A tyrosine on one strand of the target, a YCII-related domain-containing protein from unclassified Armatimonadota, lies in a site that mixes hydrophobic side chains with acidic loops. The binder is a nanobody, and both chains are numbered sequentially. Every structure and outcome here comes from prediction, with nothing measured in a lab.

Target: MIASLILAGISALAMTVPNKVSAQEPEFKMRNYILCVLETAPNAPLVESVVLNELQADHLEFLEGLRKQKRALAIGPLEEAGTMRGLVFFDAEKVDKPKEWMASEPMIKRGLLKPRFVTWYASDKTFRPGGEFLDLEALWFAKLDRPEGLPALDAATSQALGEAHMANINLMAKEEILLAAGPMGEDAGNWRGIYIFADRERAEIEAAVMRDAMFKQGRLKLGLYRWYTSRGTFGPVEGS

Starting nanobody: EVQLVESGGGLVQAGGSLRLSCVASGIRLSRSETAWYRQPPGNERDWVATIIVWWMFYADSVKGRFTVSRDNAKNTLYLQMNSLEPEDTATYYCWDKKRDIWGQGTLVTVSS

Here is the predicted structure of the unmutated complex.
């Protein structure tokens, strides 16, 4: 698994404030999180609009409950993301509890949504407490996929690409465009990573990503989706 | 230039229904947080309902009676108001949160 890329940028930032070492330098560690992607269920039943409105209200109440119970760290809908309708990032390192909790979710029970659980490895400083549940802000959720059938690289080429990949991630974090990043666990197959970007123009984000030879050479593909979550859940890497 | 234009207001008897429309230009409502507010005569504006992407939520005073919806093809926000009460009498406005832009409003009068 490729190491977390925010870690290097955070370490560099810590070294820039020597006179405030103990009070100003944040400590962080990498950890697993469980992400649930809420997807449109295959063969979802047709539901009358009155019933759908009630299910949507119950859905929001359930999700708010996950936050109030401190089970979820970030929750919100995706815009124009195909079958991916929303994300729930859990404060959990193993799937058992999130899977148990989501079994009671009203739209999942009714067969309108299907949960997909994946492991994500990221900084323990990734998520902030955030504001009110429904005081939403817009961000970008980036899904990084590895295409099938890529030729193997020799060790030197692979190492050079990895170093350039890490350098661009650290640069994007320093530019405050990248708010979070981390690799997926082995349970995600060709889905290799997530970026969370600030509310910038799509073209600006795509240009920053394309500085990375991994993307230029087609070794990673970018899926970039508008994502809404409670305001203040994410912020600039270190020094927020 | 971003513009929001409400319509569909009028006089209705208590227990009746109305559907308000808010036609947007210069923005895509499917990519916005938009809301309905209302201003009763001589009072401040009160929040009524919000739609973000596919999430919809309401003030307690209208929950179960009002429904917000959006037609992306027509770039139009709707407010379906059922079981109207005299206390629902107000000028109704749509609002774009990001740009802090209001429509001109449409008057709803509910007679007893």
């Amino acid at each position: 698994m490729i190491a977390s890329l925010i870690l290097a940028g955070i370490s560099a930032l810590a070294m820039t404030v020597p006179n405030k070492v103990s009070a100003q330098e944040p400590e962080f560690k990498m950890r697993n999180y469980i992400l649930c992607v809420l997807e449109t269920a295959p063969n979802a039943p047709l539901v009358e609009s009155v019933v759908l409105n009630e299910l949507q209200a119950d859905h929001l109440e359930f999700l708010e409950g996950l936050r109030k119970q401190k089970r979820a760290l970030a929750i919100g809908p995706l815009e124009e993301a195909g079958t991916m309708r929303g994300l729930v990032f859990f404060d959990a390192e193993k799937v058992d509890k999130p899977k148990e909790w989501m079994a009671s979710e009203p739209m999942i029970k009714r067969g309108l949504l299907k949960p997909r659980f994946v492991t994500w490895y990221a900084s323990d400083k990734t998520f902030r407490p955030g504001g009110e549940f429904l005081d939403l802000e817009a961000l970008w959720f980036a899904k990084l996929d590895r295409p099938e059938g890529l030729p193997a690289l020799d060790a030197a080429t692979s190492q050079a690409l990895g170093e350039a990949h890490m350098a661009n991630i650290n640069l994007m974090a320093k530019e405050e465009i990248l708010l979070a990043a981390g690799p997926m666990g082995e349970d995600a197959g060709n889905w290799r990573g997530i970026y969370i970007f600030a509310d910038r123009e799509r073209a600006e984000i795509e240009a920053a990503v394309m500085r990375d030879a991994m993307f230029k050479q087609g070794r990673l593909k970018l899926g970039l989706y508008r994502w809404y979550t409670s305001r203040g859940t994410f912020g600039p890497v270190e020094g927020s | 230039e971003v513009q929001l234009v409400e319509s569909g207001g009028g006089l209705v008897q208590a227990g009746g229904s109305l559907r308000l429309s808010c036609v947007a230009s210069g923005i895509r409502l499917s990519r916005s947080e938009t809301a309905w507010y209302r201003q009763p005569p001589g009072n401040e504006r009160d929040w009524v309902a919000t739609i973000i992407v596919w999430w919809m939520f309401y003030a307690d005073s209208v929950k179960g009676r009002f429904t917000v919806s959006r037609d992306n093809a027509k770039n139009t926000l709707y407010l379906q108001m059922n079981s109207l009460e005299p206390e629902d009498t107000a000028t109704y406005y749509c609002w774009d949160k990001k740009r802090d832009i209001w429509g001109q409003g449409t008057l709803v009068t509910v007679s007893s």

Each trial modifies the template, the best design so far. At the start, the binder's CDR2 supplies the nonpolar contacts, including those with that tyrosine, Y228, while CDR1 and CDR3 supply salt bridges.

Note on I52L/K97Y: predicted binding goes down sharply. In the template, I52 of CDR2 rests against target L136 and Y228, and K97 of CDR3 forms a salt bridge with target D135. Tyrosine gives up that charge, but the variant cannot be placed reliably, so either substitution could be responsible.

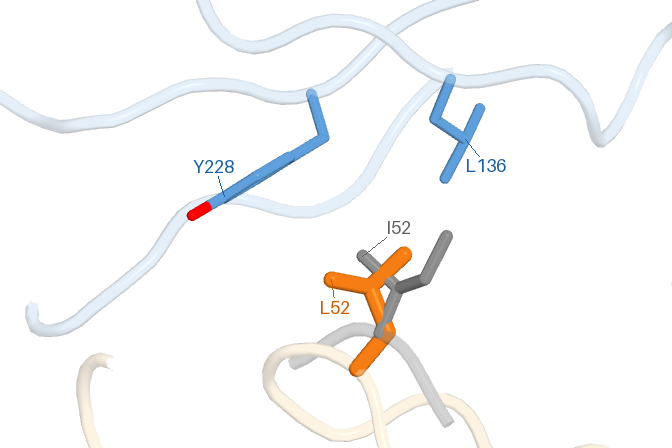
I52L beside target L136 and Y228, with the old side chain gray, the new one orange and target residues blue. Each close-up shows one of several predicted models, with close polar atoms joined by dashes; the text counts only contacts that most of the models share.

W55G/K97R is expected to weaken binding greatly. W55 of CDR2 fills a hydrophobic patch formed by target L60, L63, I75, G76, P77, F133, L134 and L136. No dependable pose emerges. Arginine keeps the charge at 97, so losing the tryptophan is the likelier cause.

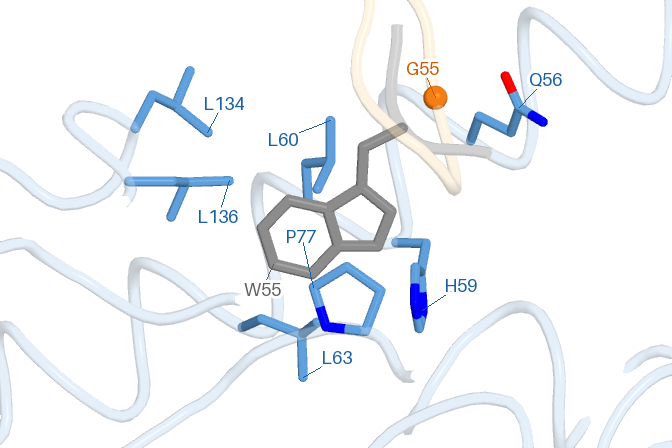
W55G with target H59, L60, L63, P77 and L136.

Judged against the template, W55M/K97Y confers much poorer predicted binding, and the pose is uncertain. Methionine is hydrophobic but probably too slender to cover the same patch, while tyrosine again removes the charge facing target D135.

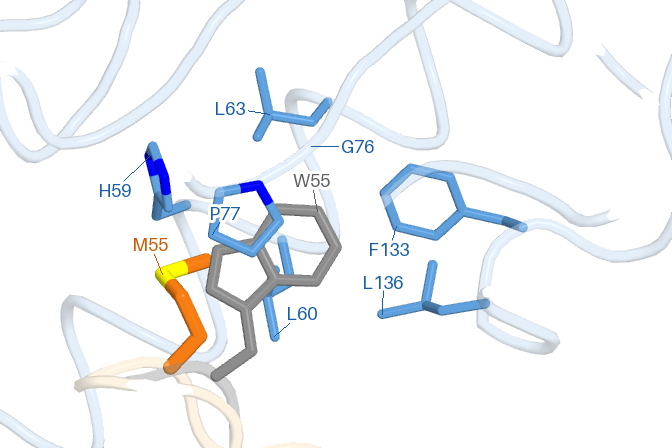
W55M with target L60, L63, P77 and F133.

Note on S32H/T34V: modelled binding goes down. Neither CDR1 residue touches the target consistently in the template, and the variant has no reliable pose, so the contacts leave this result unexplained.

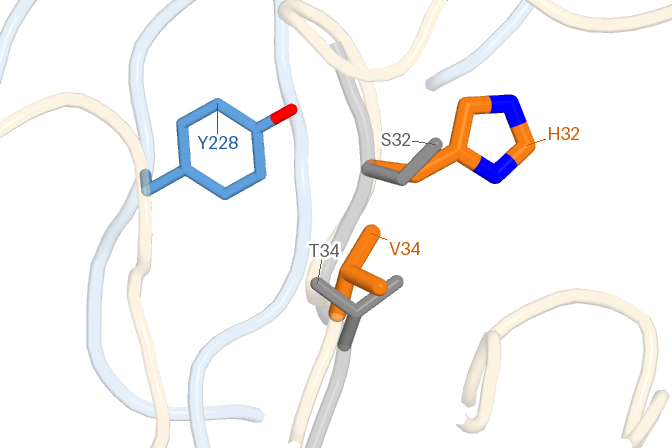
S32H/T34V with target Y228.

W55T/F57W is expected to weaken binding severely. F57 of CDR2 lies against target L60 and L134, at the edge of the tryptophan's patch. The complex is left unresolved, and a larger ring at 57 apparently cannot make up for a small, polar residue at 55.

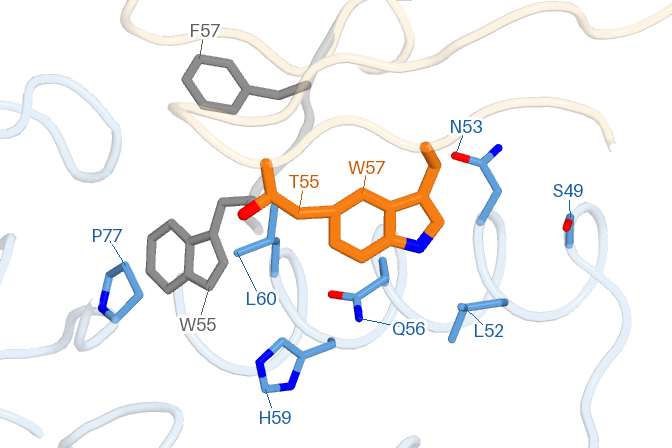
W55T/F57W with target Q56, H59, L60 and P77.

Against the template, S30Y/R31K confers far weaker predicted binding. In CDR1, S30 grazes target E79 and E80, and R31 forms salt bridges with both. Lysine keeps the charge with a different reach and tyrosine adds bulk, but without a trustworthy pose neither can be singled out.

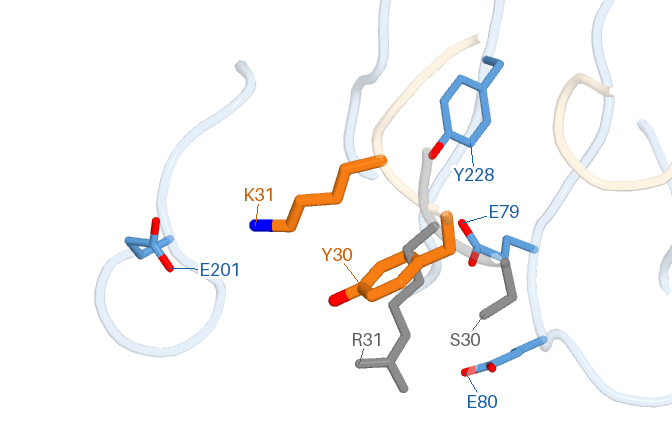
S30Y/R31K with target E79, E80 and Y228.

Note on R31E/E33Q: computed binding falls steeply, with no convincing pose. In this template, glutamate at 31 would face target E79 and E80, plausibly turning attraction into repulsion. E33 of CDR1 only brushes target L136, so it has little contact to lose.

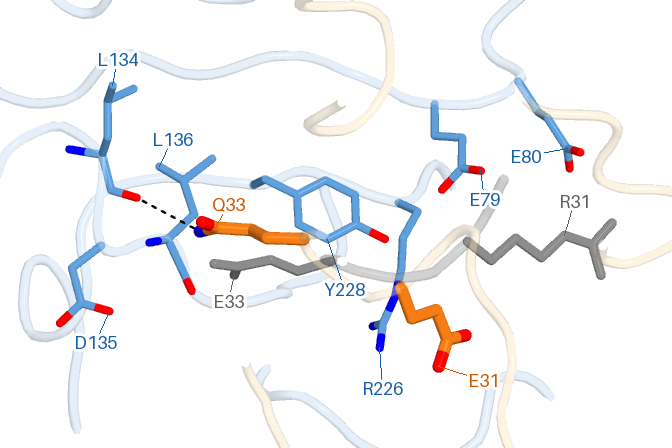
R31E/E33Q with target E79, E80 and L136.

W55I/F57K is expected to weaken binding greatly. Both aromatic rings that meet target L60 and L134 disappear, and the variant's placement is unreliable. A shorter side chain and a charged one are probably poor partners for this oily surface.

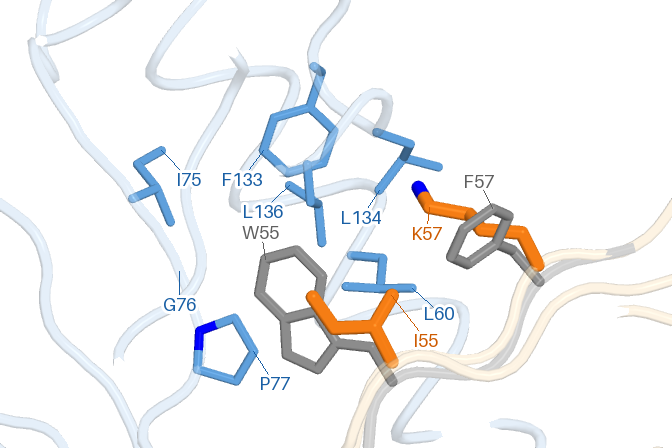
W55I/F57K laid onto the earlier design's pose, with target L60, P77, L134 and L136.

Judged against the template, E33I/V53A confers improved predicted binding. Where glutamate hardly reached target L136, isoleucine lies against L136, E137 and Y228, plausibly because a nonpolar side chain suits the leucine and aromatic ring. A53 in CDR2 keeps valine's contacts with target P77, E79 and Y228. Binder R31 also shifts, losing its salt bridge to target E80 and settling against W140, near the positive R202. The pair is carried into the template.

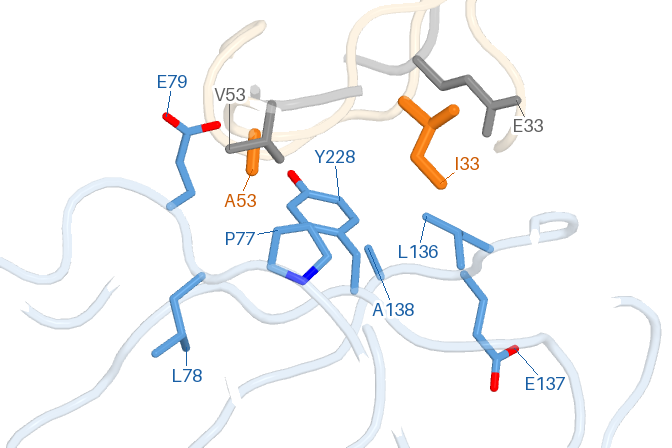
E33I/V53A with target P77, E79, L136, E137 and Y228.

Note on R31E/I52V: predicted binding goes up. Glutamate keeps arginine's contacts with target W140 and R226, including a backbone hydrogen bond to R226, and replaces the like-charge encounter with R202 by a salt bridge. V52 still touches target L136 and Y228, and binder N72 gains a hydrogen bond to target E79. R31E was part of a losing pair earlier, when position 31 faced acidic residues, so its value probably depends on its surroundings, although its companion substitution also differs. Both substitutions join the template.

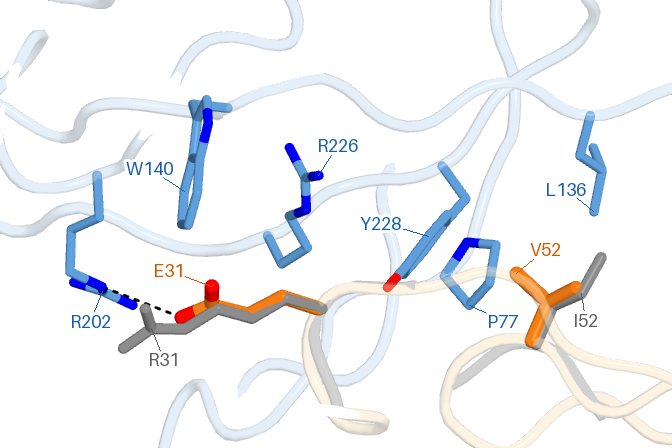
R31E/I52V with target L136, W140, R202, R226 and Y228.

A53V/W54F is expected to weaken binding. W54 of CDR2 touches target H59, P77, R85 and M107 and hydrogen-bonds to the R85 backbone. Phenylalanine, smaller and lacking the indole NH, keeps only the contacts with P77 and R85. Valine adds one with target L78, which apparently does not compensate.

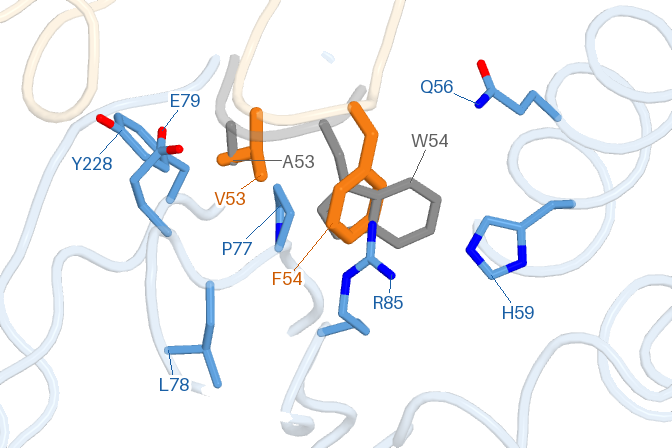
A53V/W54F with target H59, P77, L78 and R85.

Compared with the template, A53K/K97F confers greatly diminished predicted binding, and no pose is credible. Lysine may crowd the space that A53 occupies among target P77, E79 and Y228. Phenylalanine can reproduce neither the salt bridge from K97 to target D135 nor its hydrogen bond to the L136 backbone.

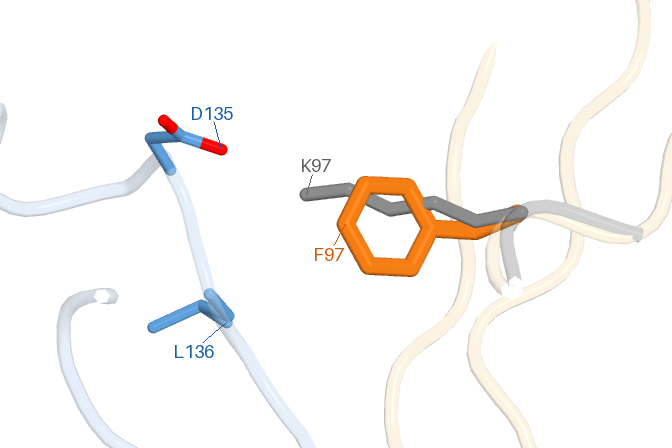
K97F laid onto the earlier design's pose, with target D135 and L136.

Note on S30T/W55G: modelled binding drops sharply, and the pose is again uncertain. Threonine is a modest change beside target E79, whereas glycine removes the binder's most extensive hydrophobic contact, making it the likelier cause.

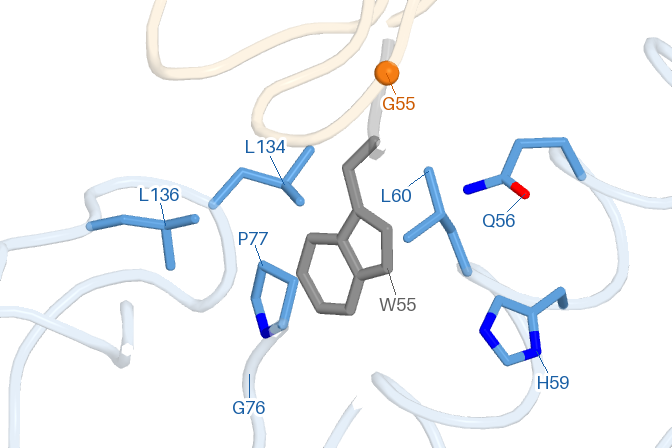
W55G with target H59, L60, P77, L134 and L136.

A53R/W54E is expected to weaken binding severely. The nanobody adopts a different pose, with R53 near target M184 and the like-charged R192, and E54 against target G162 and M214. Two charged side chains probably fit badly where alanine and tryptophan met target P77.

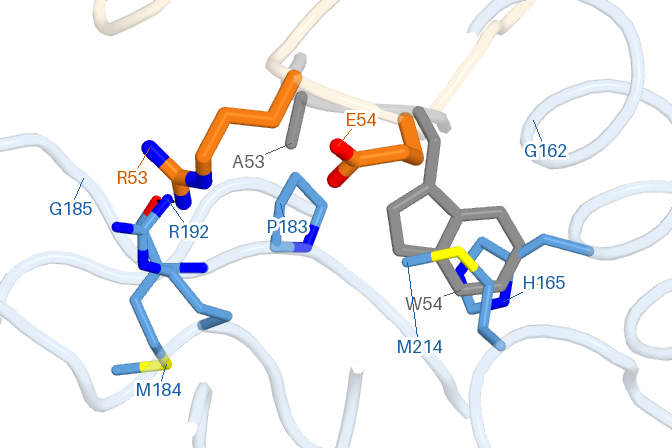
A53R/W54E with the old binder laid onto the new pose, beside target G162, M184, R192 and M214.

Judged against the template, S30T/S32A confers improved predicted binding. S30 touched target E79, while T30 reaches both E79 and E80 and makes a backbone hydrogen bond to Y228. Position 32 loses its own backbone bond to Y228, which alanine only skims. Binder R28 gains a salt bridge to target E80 as binder N72 loses its hydrogen bonds to E79 and E80. The gain may reflect a better-seated CDR1, and both substitutions are kept.

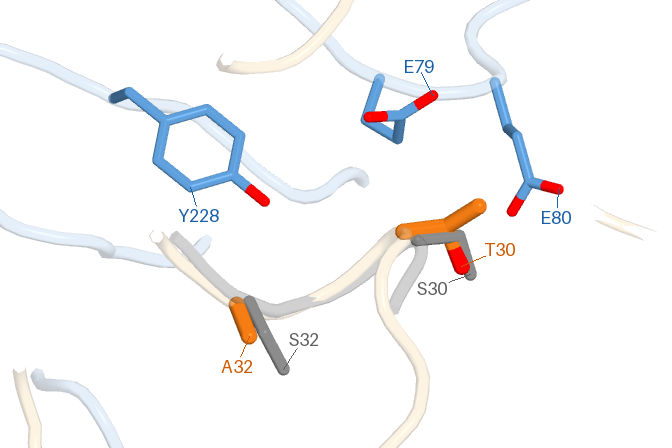
S30T/S32A with target E79, E80 and Y228.

Note on I33T/W55Y: predicted binding goes down sharply. T33 makes no lasting contact where isoleucine met target L136, E137 and Y228. Y55 reaches only target H59, L60 and P77, leaving most of the hydrophobic patch, and the salt bridge from binder K97 to target D135 is lost. Both replacements are smaller and more polar, so both may contribute.

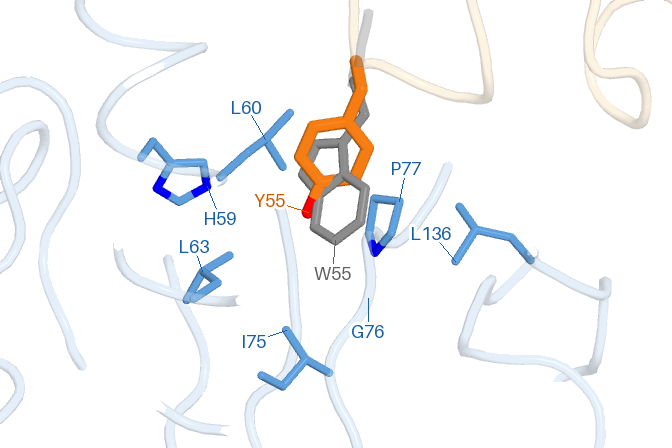
I33T/W55Y, showing Y55 with target H59, L60, L63 and P77.

The best design overall carries S30T/R31E/S32A/E33I/I52V/V53A. Its predicted binding is far better than that of the starting nanobody, and its interface is modelled with confidence.

Final nanobody: EVQLVESGGGLVQAGGSLRLSCVASGIRLTEAITAWYRQPPGNERDWVATIVAWWMFYADSVKGRFTVSRDNAKNTLYLQMNSLEPEDTATYYCWDKKRDIWGQGTLVTVSS

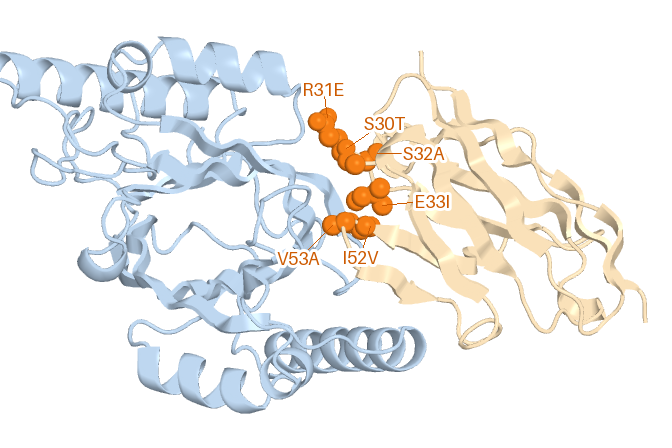
The final complex, with the target pale blue, the binder pale orange and side chains that differ from the start as orange spheres.

For this target, the predictions favor an aromatic core in CDR2: W55 in the patch around target L60, P77 and L136, W54 hydrogen-bonded to the target R85 backbone, and F57 against target L60 and L134. Around target Y228, they favor compact nonpolar side chains, namely I33, V52 and A53, with T30 and A32 alongside. At the rim, they favor complementary charges: binder E31 with target R202 once the loop sits there, R28 with target E80, framework R70 with target E79, K97 with target D135 and K98 with target D199.

The predictions argue against replacing either tryptophan, putting long charged residues at 53 or exchanging K97 for an aromatic residue. Because every substitution comes with a partner, these preferences are inferred from pairs and their contacts.